# Nanobody design against PqqD from Methylacidiphilum caldifontis

The target was PqqD of Methylacidiphilum caldifontis, a small protein of pyrroloquinoline quinone biosynthesis. Its binding site combined a stretch of strand with neighbouring helices, and the binder was a 119-residue nanobody.

Target sequence: MDVEMVNRVEIPDWICYERIDNEIIMVDPTTWQYYKLDNYGAVLWEKLVALKGDVKALKNWVFEHFEADPQQMGKDIDLFIQRLVENGILVKPEVEKNPSFQG

Starting nanobody: QVQLQESGGGLVQSGGSLRLSCAASRNVPKLNDMGWYRQAPGNQRELVASIDDGGNTEYVDSVKGRFTISRDIAENTVYLQMNSLNPEDTAVYYCKGIKKYIGGEKIYWGKGTQVTVSS

Computed backbone of the complex, before any changes:
Amino acid sequence: MDVEMVNRVEIPDWICYERIDNEIIMVDPTTWQYYKLDNYGAVLWEKLVALKGDVKALKNWVFEHFEADPQQMGKDIDLFIQRLVENGILVKPEVEKNPSFQG
Amino acid sequence: QVQLQESGGGLVQSGGSLRLSCAASRNVPKLNDMGWYRQAPGNQRELVASIDDGGNTEYVDSVKGRFTISRDIAENTVYLQMNSLNPEDTAVYYCKGIKKYIGGEKIYWGKGTQVTVSS
């Protein structure tokens, strides 16, 4: 399975989520389907929100605060992000084209 | 858009049988766990039966020996064979599916199918 690396994501305003104990429950309001983030996923999510979607900063923060293999942690975070993007919870920012050149 | 579609509910006399089916839409990934829950008026939704990746099953005590859960992994579909039905089994039956990911899981619910058992 190819893991797509991204440096930034956007968090849609329409995502409804609530922390319950050490987990986060998220609801997709268009399908009423649920995501549940376990303790690990909840920590990543809240830090990502605090970092305003900066995935590179999230990886650096995790590496600095946890003792684990940085390469494996980076891959785990990429997978986490990719799954949330695939399910519409996170959105990759569009690359803004130069309007004067695109003319 | 409906991601899990239940079918097979209806009206049946006490002692009868029904077979419920729940198929996931094409855009739903292969689910790890699937199961059936039910909710009678005035009650909370309760587990009826579940089946995991390895085929391990779990049943609520009140249906053991009468209900059998099974799945078709290739078709992303779960079934509930309900035998020896009694009026206490009357409820809306909901399909549940779980796709597990690192850091969490996505939970899918169907819209439900009514099962009514007459005395």
């Amino acid at each position: 399975m190819d893991v797509e690396m991204v440096n930034r994501v956007e968090i849609p305003d329409w995502i409804c989520y609530e922390r319950i104990d050490n987990e986060i429950i998220m609801v997709d309001p268009t399908t009423w389907q649920y995501y549940k983030l376990d303790n690990y996923g909840a920590v990543l999510w809240e830090k990502l929100v605090a970092l305003k979607g900066d995935v590179k900063a999230l990886k650096n923060w995790v590496f600095e605060h946890f003792e684990a293999d940085p390469q494996q942690m980076g891959k785990d975070i990429d997978l986490f992000i990719q799954r949330l993007v695939e399910n519409g919870i996170l959105v990759k920012p569009e690359v803004e084209k130069n309007p004067s050149f695109q003319g | 858009q409906v991601q899990l579609q239940e079918s097979g509910g209806g009206l049946v006399q006490s002692g009868g049988s029904l077979r419920l089916s729940c198929a996931a839409s094409r855009n739903v990934p292969k689910l790890n766990d699937m199961g059936w829950y039910r909710q009678a008026p005035g009650n909370q939704r309760e587990l009826v039966a579940s089946i995991d990746d390895g085929g391990n099953t779990e049943y609520v005590d009140s249906v053991k020996g009468r209900f059998t859960i099974s799945r078709d992994i290739a078709e992303n579909t779960v079934y509930l064979q309900m035998n020896s039905l009694n009026p206490e089994d009357t409820a809306v039956y909901y399909c549940k599916g779980i796709k597990k990911y690192i850091g969490g899981e996505k939970i899918y619910w169907g819209k439900g199918t009514q099962v009514t058992v007459s005395s």

On the target, the site ran along strand residues Gln33 to Leu37, through loop residue Asp38, to a helical surface including Tyr40, Asp76, Leu79 and Arg83. The nanobody met it mainly through CDR3, where every swap was made. Numbering is sequential along each chain and follows no antibody scheme; residues named here from 101 upward are the binder's, and the rest are the target's.

All structures and all changes in binding came from computation, not from experiment. Each step was compared with the parent, the best design up to that point.

1. E105D shortened the binder's Glu105, which lay against the target's Lys36 and held it by a salt bridge and a backbone hydrogen bond. The swap was predicted to weaken binding and was dropped. The variant could not be placed reliably on the target, but a carboxylate with less reach may have struggled to meet the lysine.

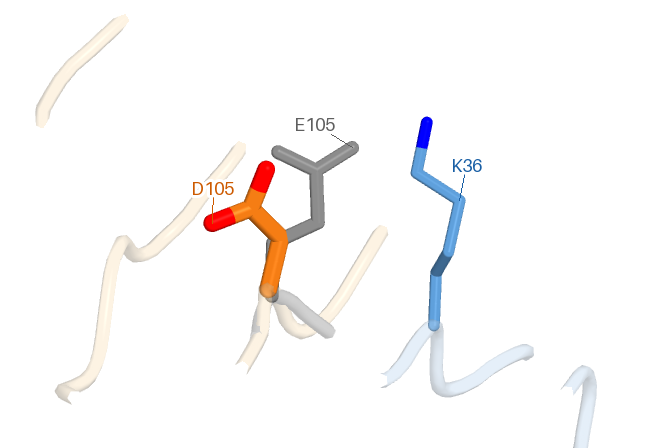
E105D beside the target's Lys36, with the old side chain in gray, the new one in orange and target residues in blue. The close-ups each come from a single predicted structure, whose polar contacts are dashed; only those that persist from model to model count as bonds in the text.

2. Y101R replaced a binder tyrosine that rested on the target's Tyr35 and Arg83. The predicted effect was strongly negative, so the parent stood. No trustworthy complex emerged. A positive charge placed next to Arg83 would plausibly be repelled.

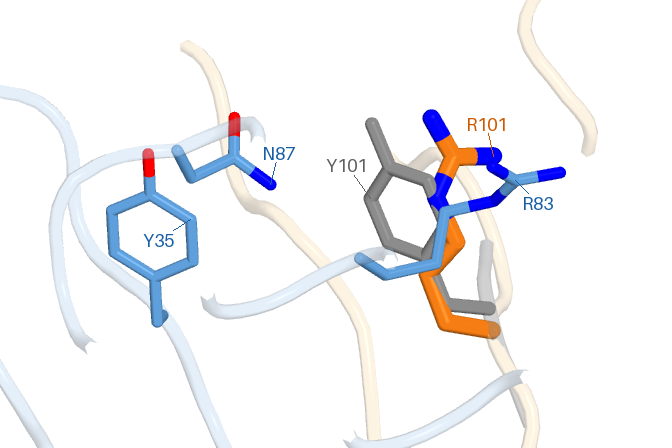
Y101R with the target's Tyr35, Arg83 and Asn87.

3. G103Q added a polar side chain to the binder's Gly103, whose backbone was hydrogen bonded to that of the target's Asp38. This variant was expected to be a much weaker binder and was discarded. Its position on the target was uncertain, though a flexible amide may have suited the largely nonpolar surface nearby poorly.

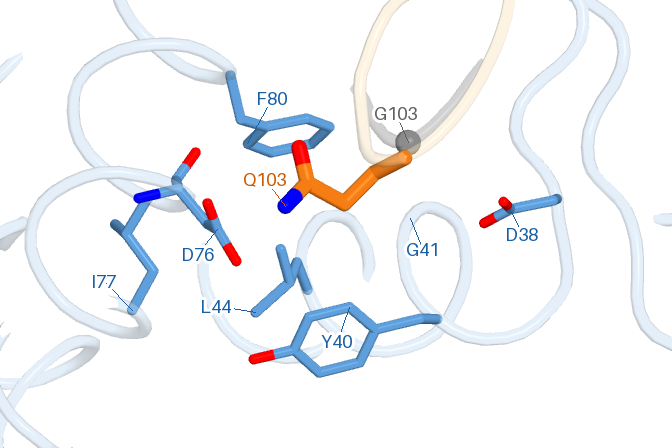
G103Q with target residues including Asp38, Tyr40, Leu44 and Phe80.

4. G103F put an aromatic ring on the same glycine, which had offered only its backbone bond to the target's Asp38. The swap was predicted to strengthen binding, and the variant became the parent. Phe103 kept that bond and settled among the target's Tyr40, Gly41, Leu44, Asp76 and Phe80. The ring probably filled a hollow between the helices that glycine had left empty.

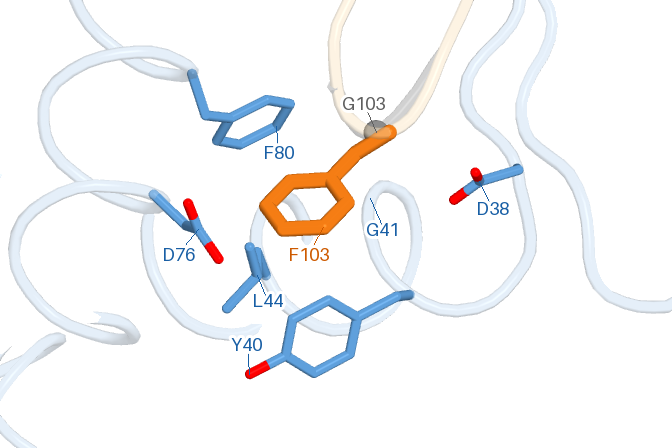
G103F with the target's Asp38, Tyr40, Gly41, Leu44, Asp76 and Phe80.

5. F103W enlarged the binder ring that sat among the target's Tyr40, Gly41, Leu44, Asp76 and Phe80. Predicted binding weakened sharply, and Phe103 stayed. There was no dependable model of the contacts, but the two-ring indole may have been too large for the hollow.

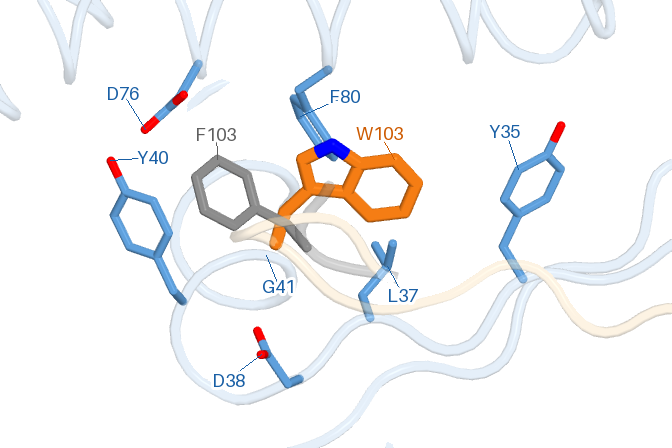
F103W with target residues including Asp38, Tyr40, Asp76 and Phe80.

6. F103L exchanged that ring, which touched the target's Leu44 and Phe80, for a smaller aliphatic group. The predicted effect was heavily negative, and the swap was not kept. The binding mode was unresolved. Since leucine is also hydrophobic, the result suggested that shape mattered here too.

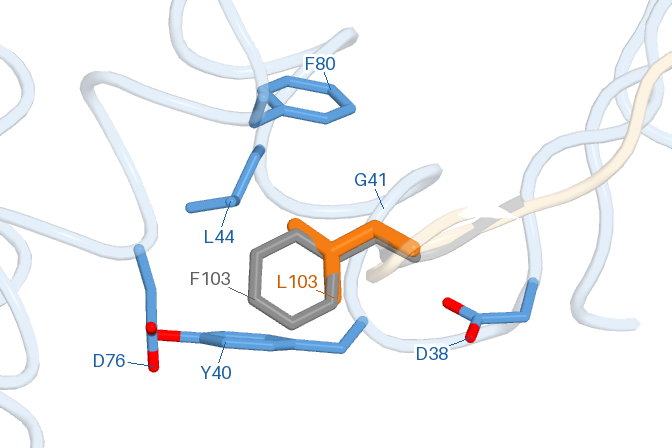
F103L with the target's Asp38, Tyr40, Gly41, Leu44, Asp76 and Phe80.

7. G104P made the backbone rigid at the binder's Gly104, which only grazed the target's Lys36, Leu37 and Asp38. A far weaker binder was expected, so the parent was unchanged. No reliable arrangement was found. Proline restricts backbone angles and lacks an amide hydrogen, so it may have distorted the loop between the backbone bonds made by residues 103 and 105.

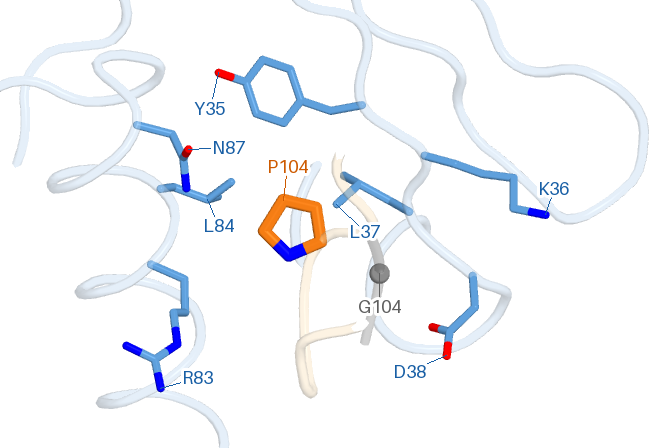
G104P with target residues including Lys36, Leu37, Asp38 and Arg83.

8. E105D was tried again, now alongside Phe103, with Glu105 still lying against the target's Lys36 and forming a salt bridge to it. The swap was again predicted to weaken binding and was left out. This time the contacts could be read: Asp105 kept the backbone bond but lost both the salt bridge and the side-chain packing. That supported the idea that aspartate was too short.

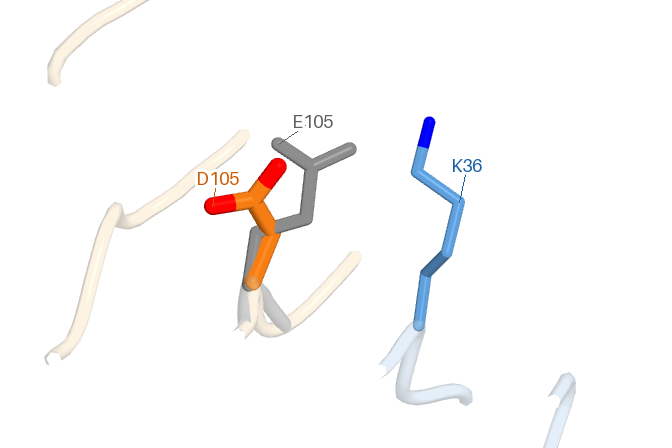
E105D in the Phe103 design, beside the target's Lys36.

9. F103I placed a beta-branched side chain where the binder's ring met the target's Tyr40, Leu44 and Phe80. The predicted effect was markedly negative, and the parent was retained. The complex was too uncertain to interpret, but branching next to the backbone may have crowded the bond to the target's Asp38.

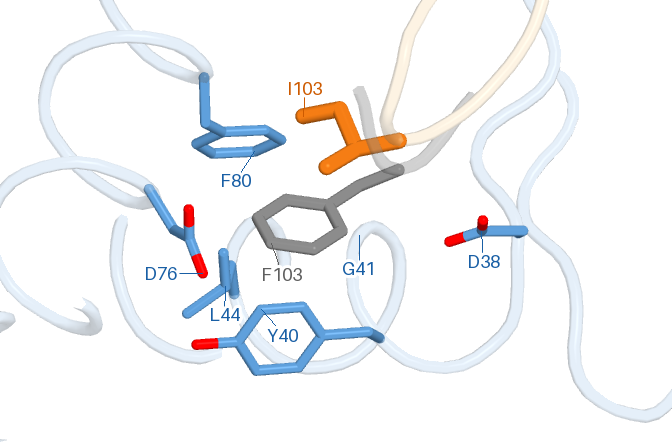
F103I with the target's Asp38, Tyr40, Gly41, Leu44, Asp76 and Phe80.

10. F103V tested a smaller beta-branched residue in place of the ring in the target's hollow. It was predicted to weaken binding greatly and went no further. Again no credible complex resulted. Small size alone was an unlikely cause, since glycine had been tolerated; valine perhaps added bulk near the backbone without reaching into the hollow.

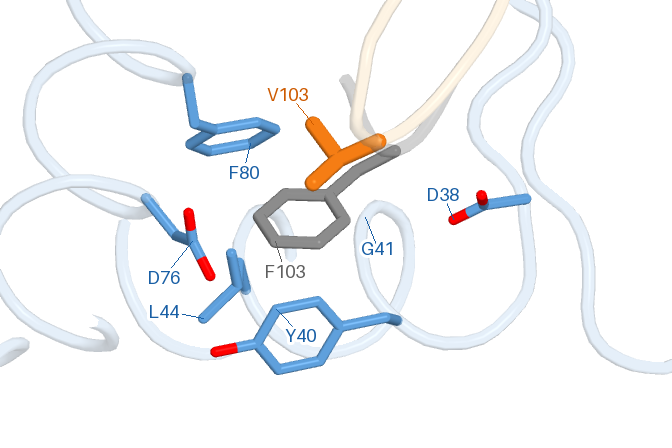
F103V with the target's Asp38, Tyr40, Gly41, Leu44, Asp76 and Phe80.

11. I107M altered the binder's Ile107, which leaned on the target's Tyr34 and shared a backbone hydrogen bond with it. Predicted binding was essentially unchanged, and the parent kept isoleucine. Met107 made the same contacts, suggesting that the exact shape of this hydrophobic side chain mattered little.

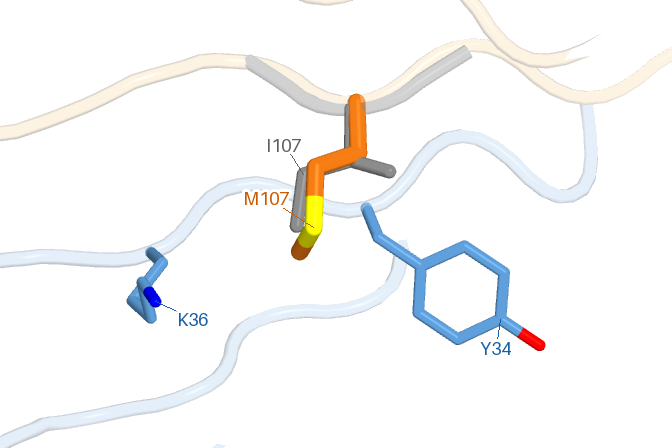
I107M with the target's Tyr34 and Lys36.

12. F103N substituted a short amide for the binder ring lying against the target's Tyr40, Leu44 and Phe80. The variant was expected to be a much weaker binder and was set aside. It could not be positioned with confidence. As with glutamine, a polar group may have given up water here without finding hydrogen-bond partners.

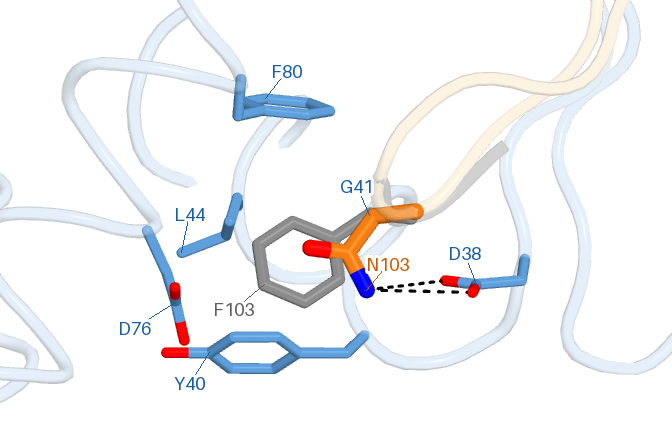
F103N with the target's Asp38, Tyr40, Gly41, Leu44, Asp76 and Phe80.

13. Y101G removed the binder side chain that rested on the target's Tyr35 and Arg83. The predicted effect was negative, so Tyr101 remained. Gly101 only brushed Tyr35 and no longer reached Arg83. The likely cost was lost contact with nothing in return, perhaps along with a floppier loop.

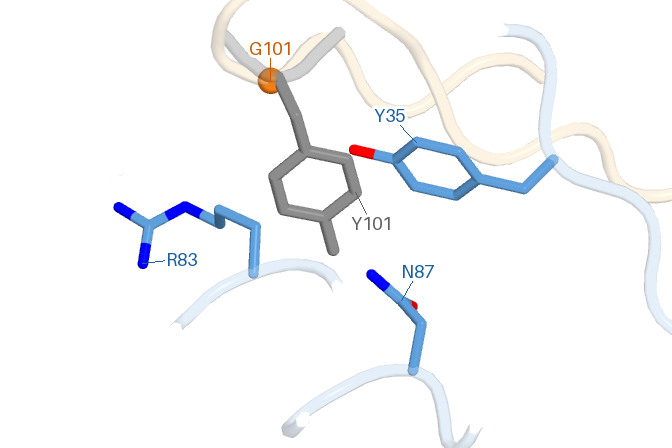
Y101G with the target's Tyr35, Arg83 and Asn87.

14. Y101E put an acid in place of the same tyrosine, next to the target's Tyr35 and Arg83. This variant was expected to be a stronger binder and took over as the parent. Glu101 gave up the ring's packing but formed a salt bridge with Arg83, while the binder's Lys106 gained packing against the target's Asn87. Charge pairing would explain why glutamate helped where arginine had hurt badly.

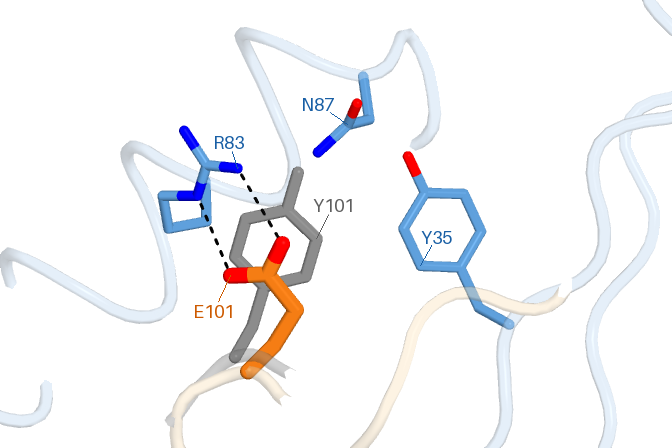
Y101E with the target's Tyr35, Arg83 and Asn87.

15. G104F added a ring to the binder glycine that lightly touched the target's Lys36, Leu37 and Asp38. The predicted effect was positive, and the swap was carried forward with Phe103 and Glu101. Phe104 nestled against the target's Tyr35, Leu37, Phe80, Arg83 and Leu84. Elsewhere, Glu101 came to lie against Arg83, and Ile107 gained a backbone hydrogen bond to Gln33. Glu105 lost its packing with Lys36, Lys106 its hydrogen bond to Gln33, and the framework's Trp109 its packing with Tyr34. Burying the ring between strand and helix probably outweighed those losses.

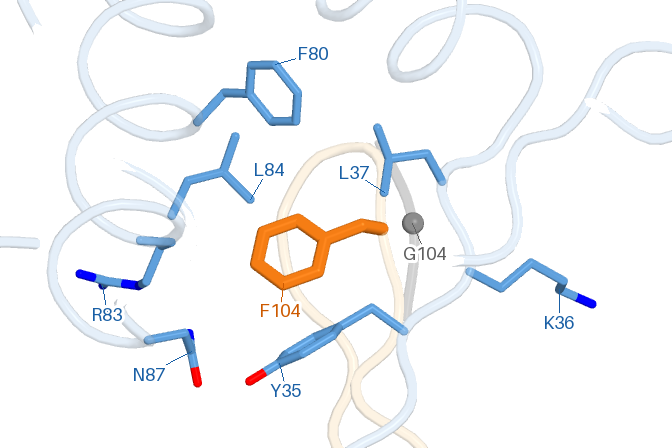
G104F with target residues including Tyr35, Leu37, Phe80, Arg83 and Leu84.

16. F103G restored the original glycine, removing the binder ring from among the target's Tyr40, Gly41, Leu44, Asp76 and Phe80. The predicted effect was about neutral, and the parent kept Phe103. The backbone bond to Asp38 survived, although the binder's Ile102 lost contact with Phe80. The contacts did not explain why so much packing could be spared; possibly Phe104 now anchored the loop well enough alone.

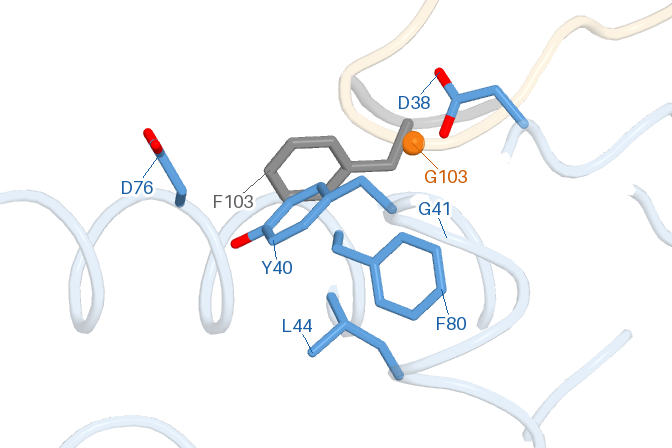
F103G with the target's Asp38, Tyr40, Gly41, Leu44, Asp76 and Phe80.

17. Y108L changed a binder tyrosine that only skimmed the target's Gln33. The variant was expected to bind about as well as the parent and was not adopted. Leu108 made equally faint contact, so this position probably lay at the margin of the interface.

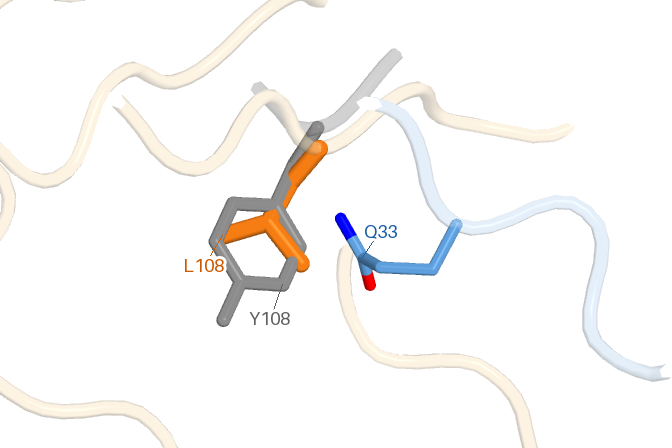
Y108L beside the target's Gln33.

18. I102G stripped the side chain from the binder's Ile102, which lay across the target's Asp76, Leu79 and Phe80. The swap was predicted to weaken binding severely and was rejected. Gly102 lost those contacts and merely grazed Asp38. Isoleucine had probably supplied an important hydrophobic grip on the helix, and may also have steadied the loop.

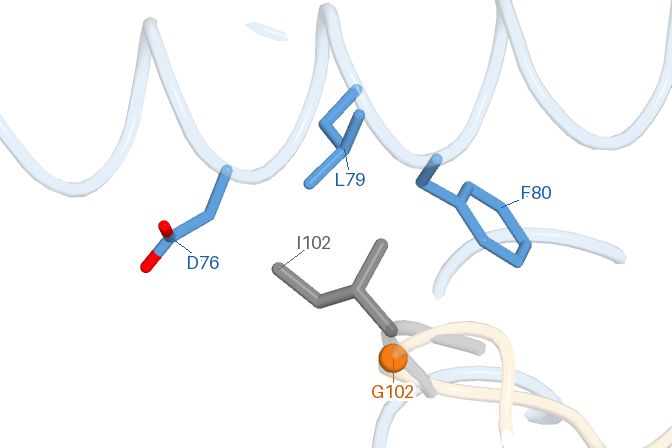
I102G with the target's Asp76, Leu79 and Phe80.

19. I107V trimmed the binder's Ile107, which rested on the target's Tyr34 and hydrogen bonded through backbone to Tyr34 and Gln33. Little change in binding was predicted, and the parent stood. Val107 preserved all these contacts, consistent with a position that depended more on its backbone than on a particular side chain.

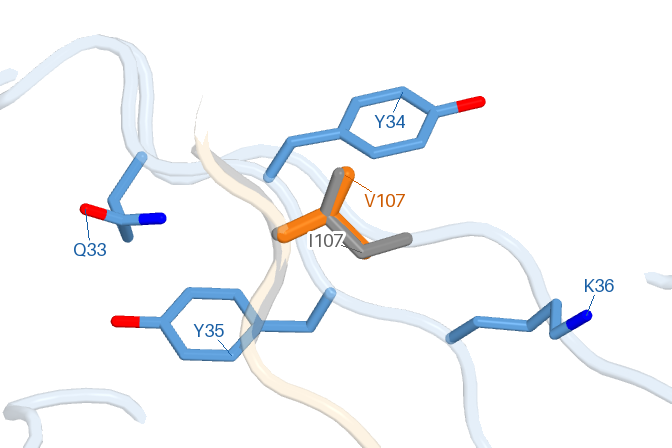
I107V with the target's Gln33, Tyr34, Tyr35 and Lys36.

The best design came from step 15 and carried Y101E + G103F + G104F. It was expected to be a far stronger binder than the starting nanobody, and its interface was modelled with confidence.

Final nanobody: QVQLQESGGGLVQSGGSLRLSCAASRNVPKLNDMGWYRQAPGNQRELVASIDDGGNTEYVDSVKGRFTISRDIAENTVYLQMNSLNPEDTAVYYCKGIKKEIFFEKIYWGKGTQVTVSS

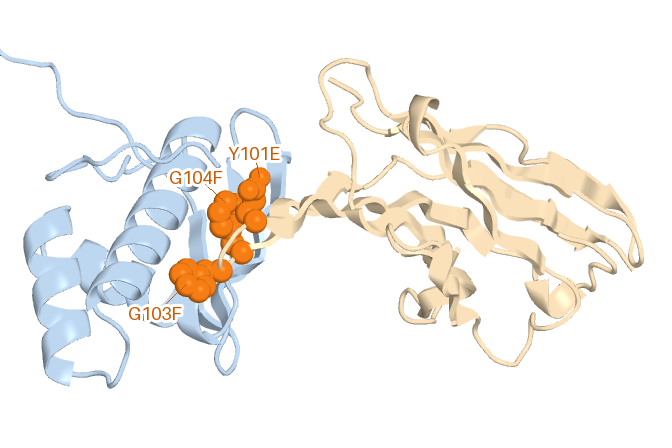
The whole final complex, with the target in pale blue, the binder in pale orange and the side chains that differ from the start as orange spheres.

Overall, the predictions favored a CDR3 that ran along the target's strand while pressing hydrophobic side chains onto its helices. Backbone hydrogen bonds joined binder residues 103, 105 and 107 to the target's Asp38, Lys36 and Tyr34. Ile102 covered Leu79 and Phe80, and Phe104 filled the space by Tyr35, Leu37 and Leu84. Glycine at 102 and proline at 104 were strongly disfavored.

Position 103 was selective. Phenylalanine helped while 104 was glycine, but glycine served about equally once Phe104 was present. Gln, Asn, Trp, Leu, Ile and Val were all predicted to bind far more weakly, each tested before Phe104 arrived.

Among polar positions, the predictions favored glutamate at 101, facing the target's Arg83, and argued against glycine and especially arginine. Glutamate was preferred to aspartate at 105, although its salt bridge to Lys36 was absent from the final model. Lys106 contacted the target's Gln33, Tyr35 and Asn87 but was never varied. There was more freedom at 107, which accepted Ile, Met or Val, and at 108, which accepted Tyr or Leu.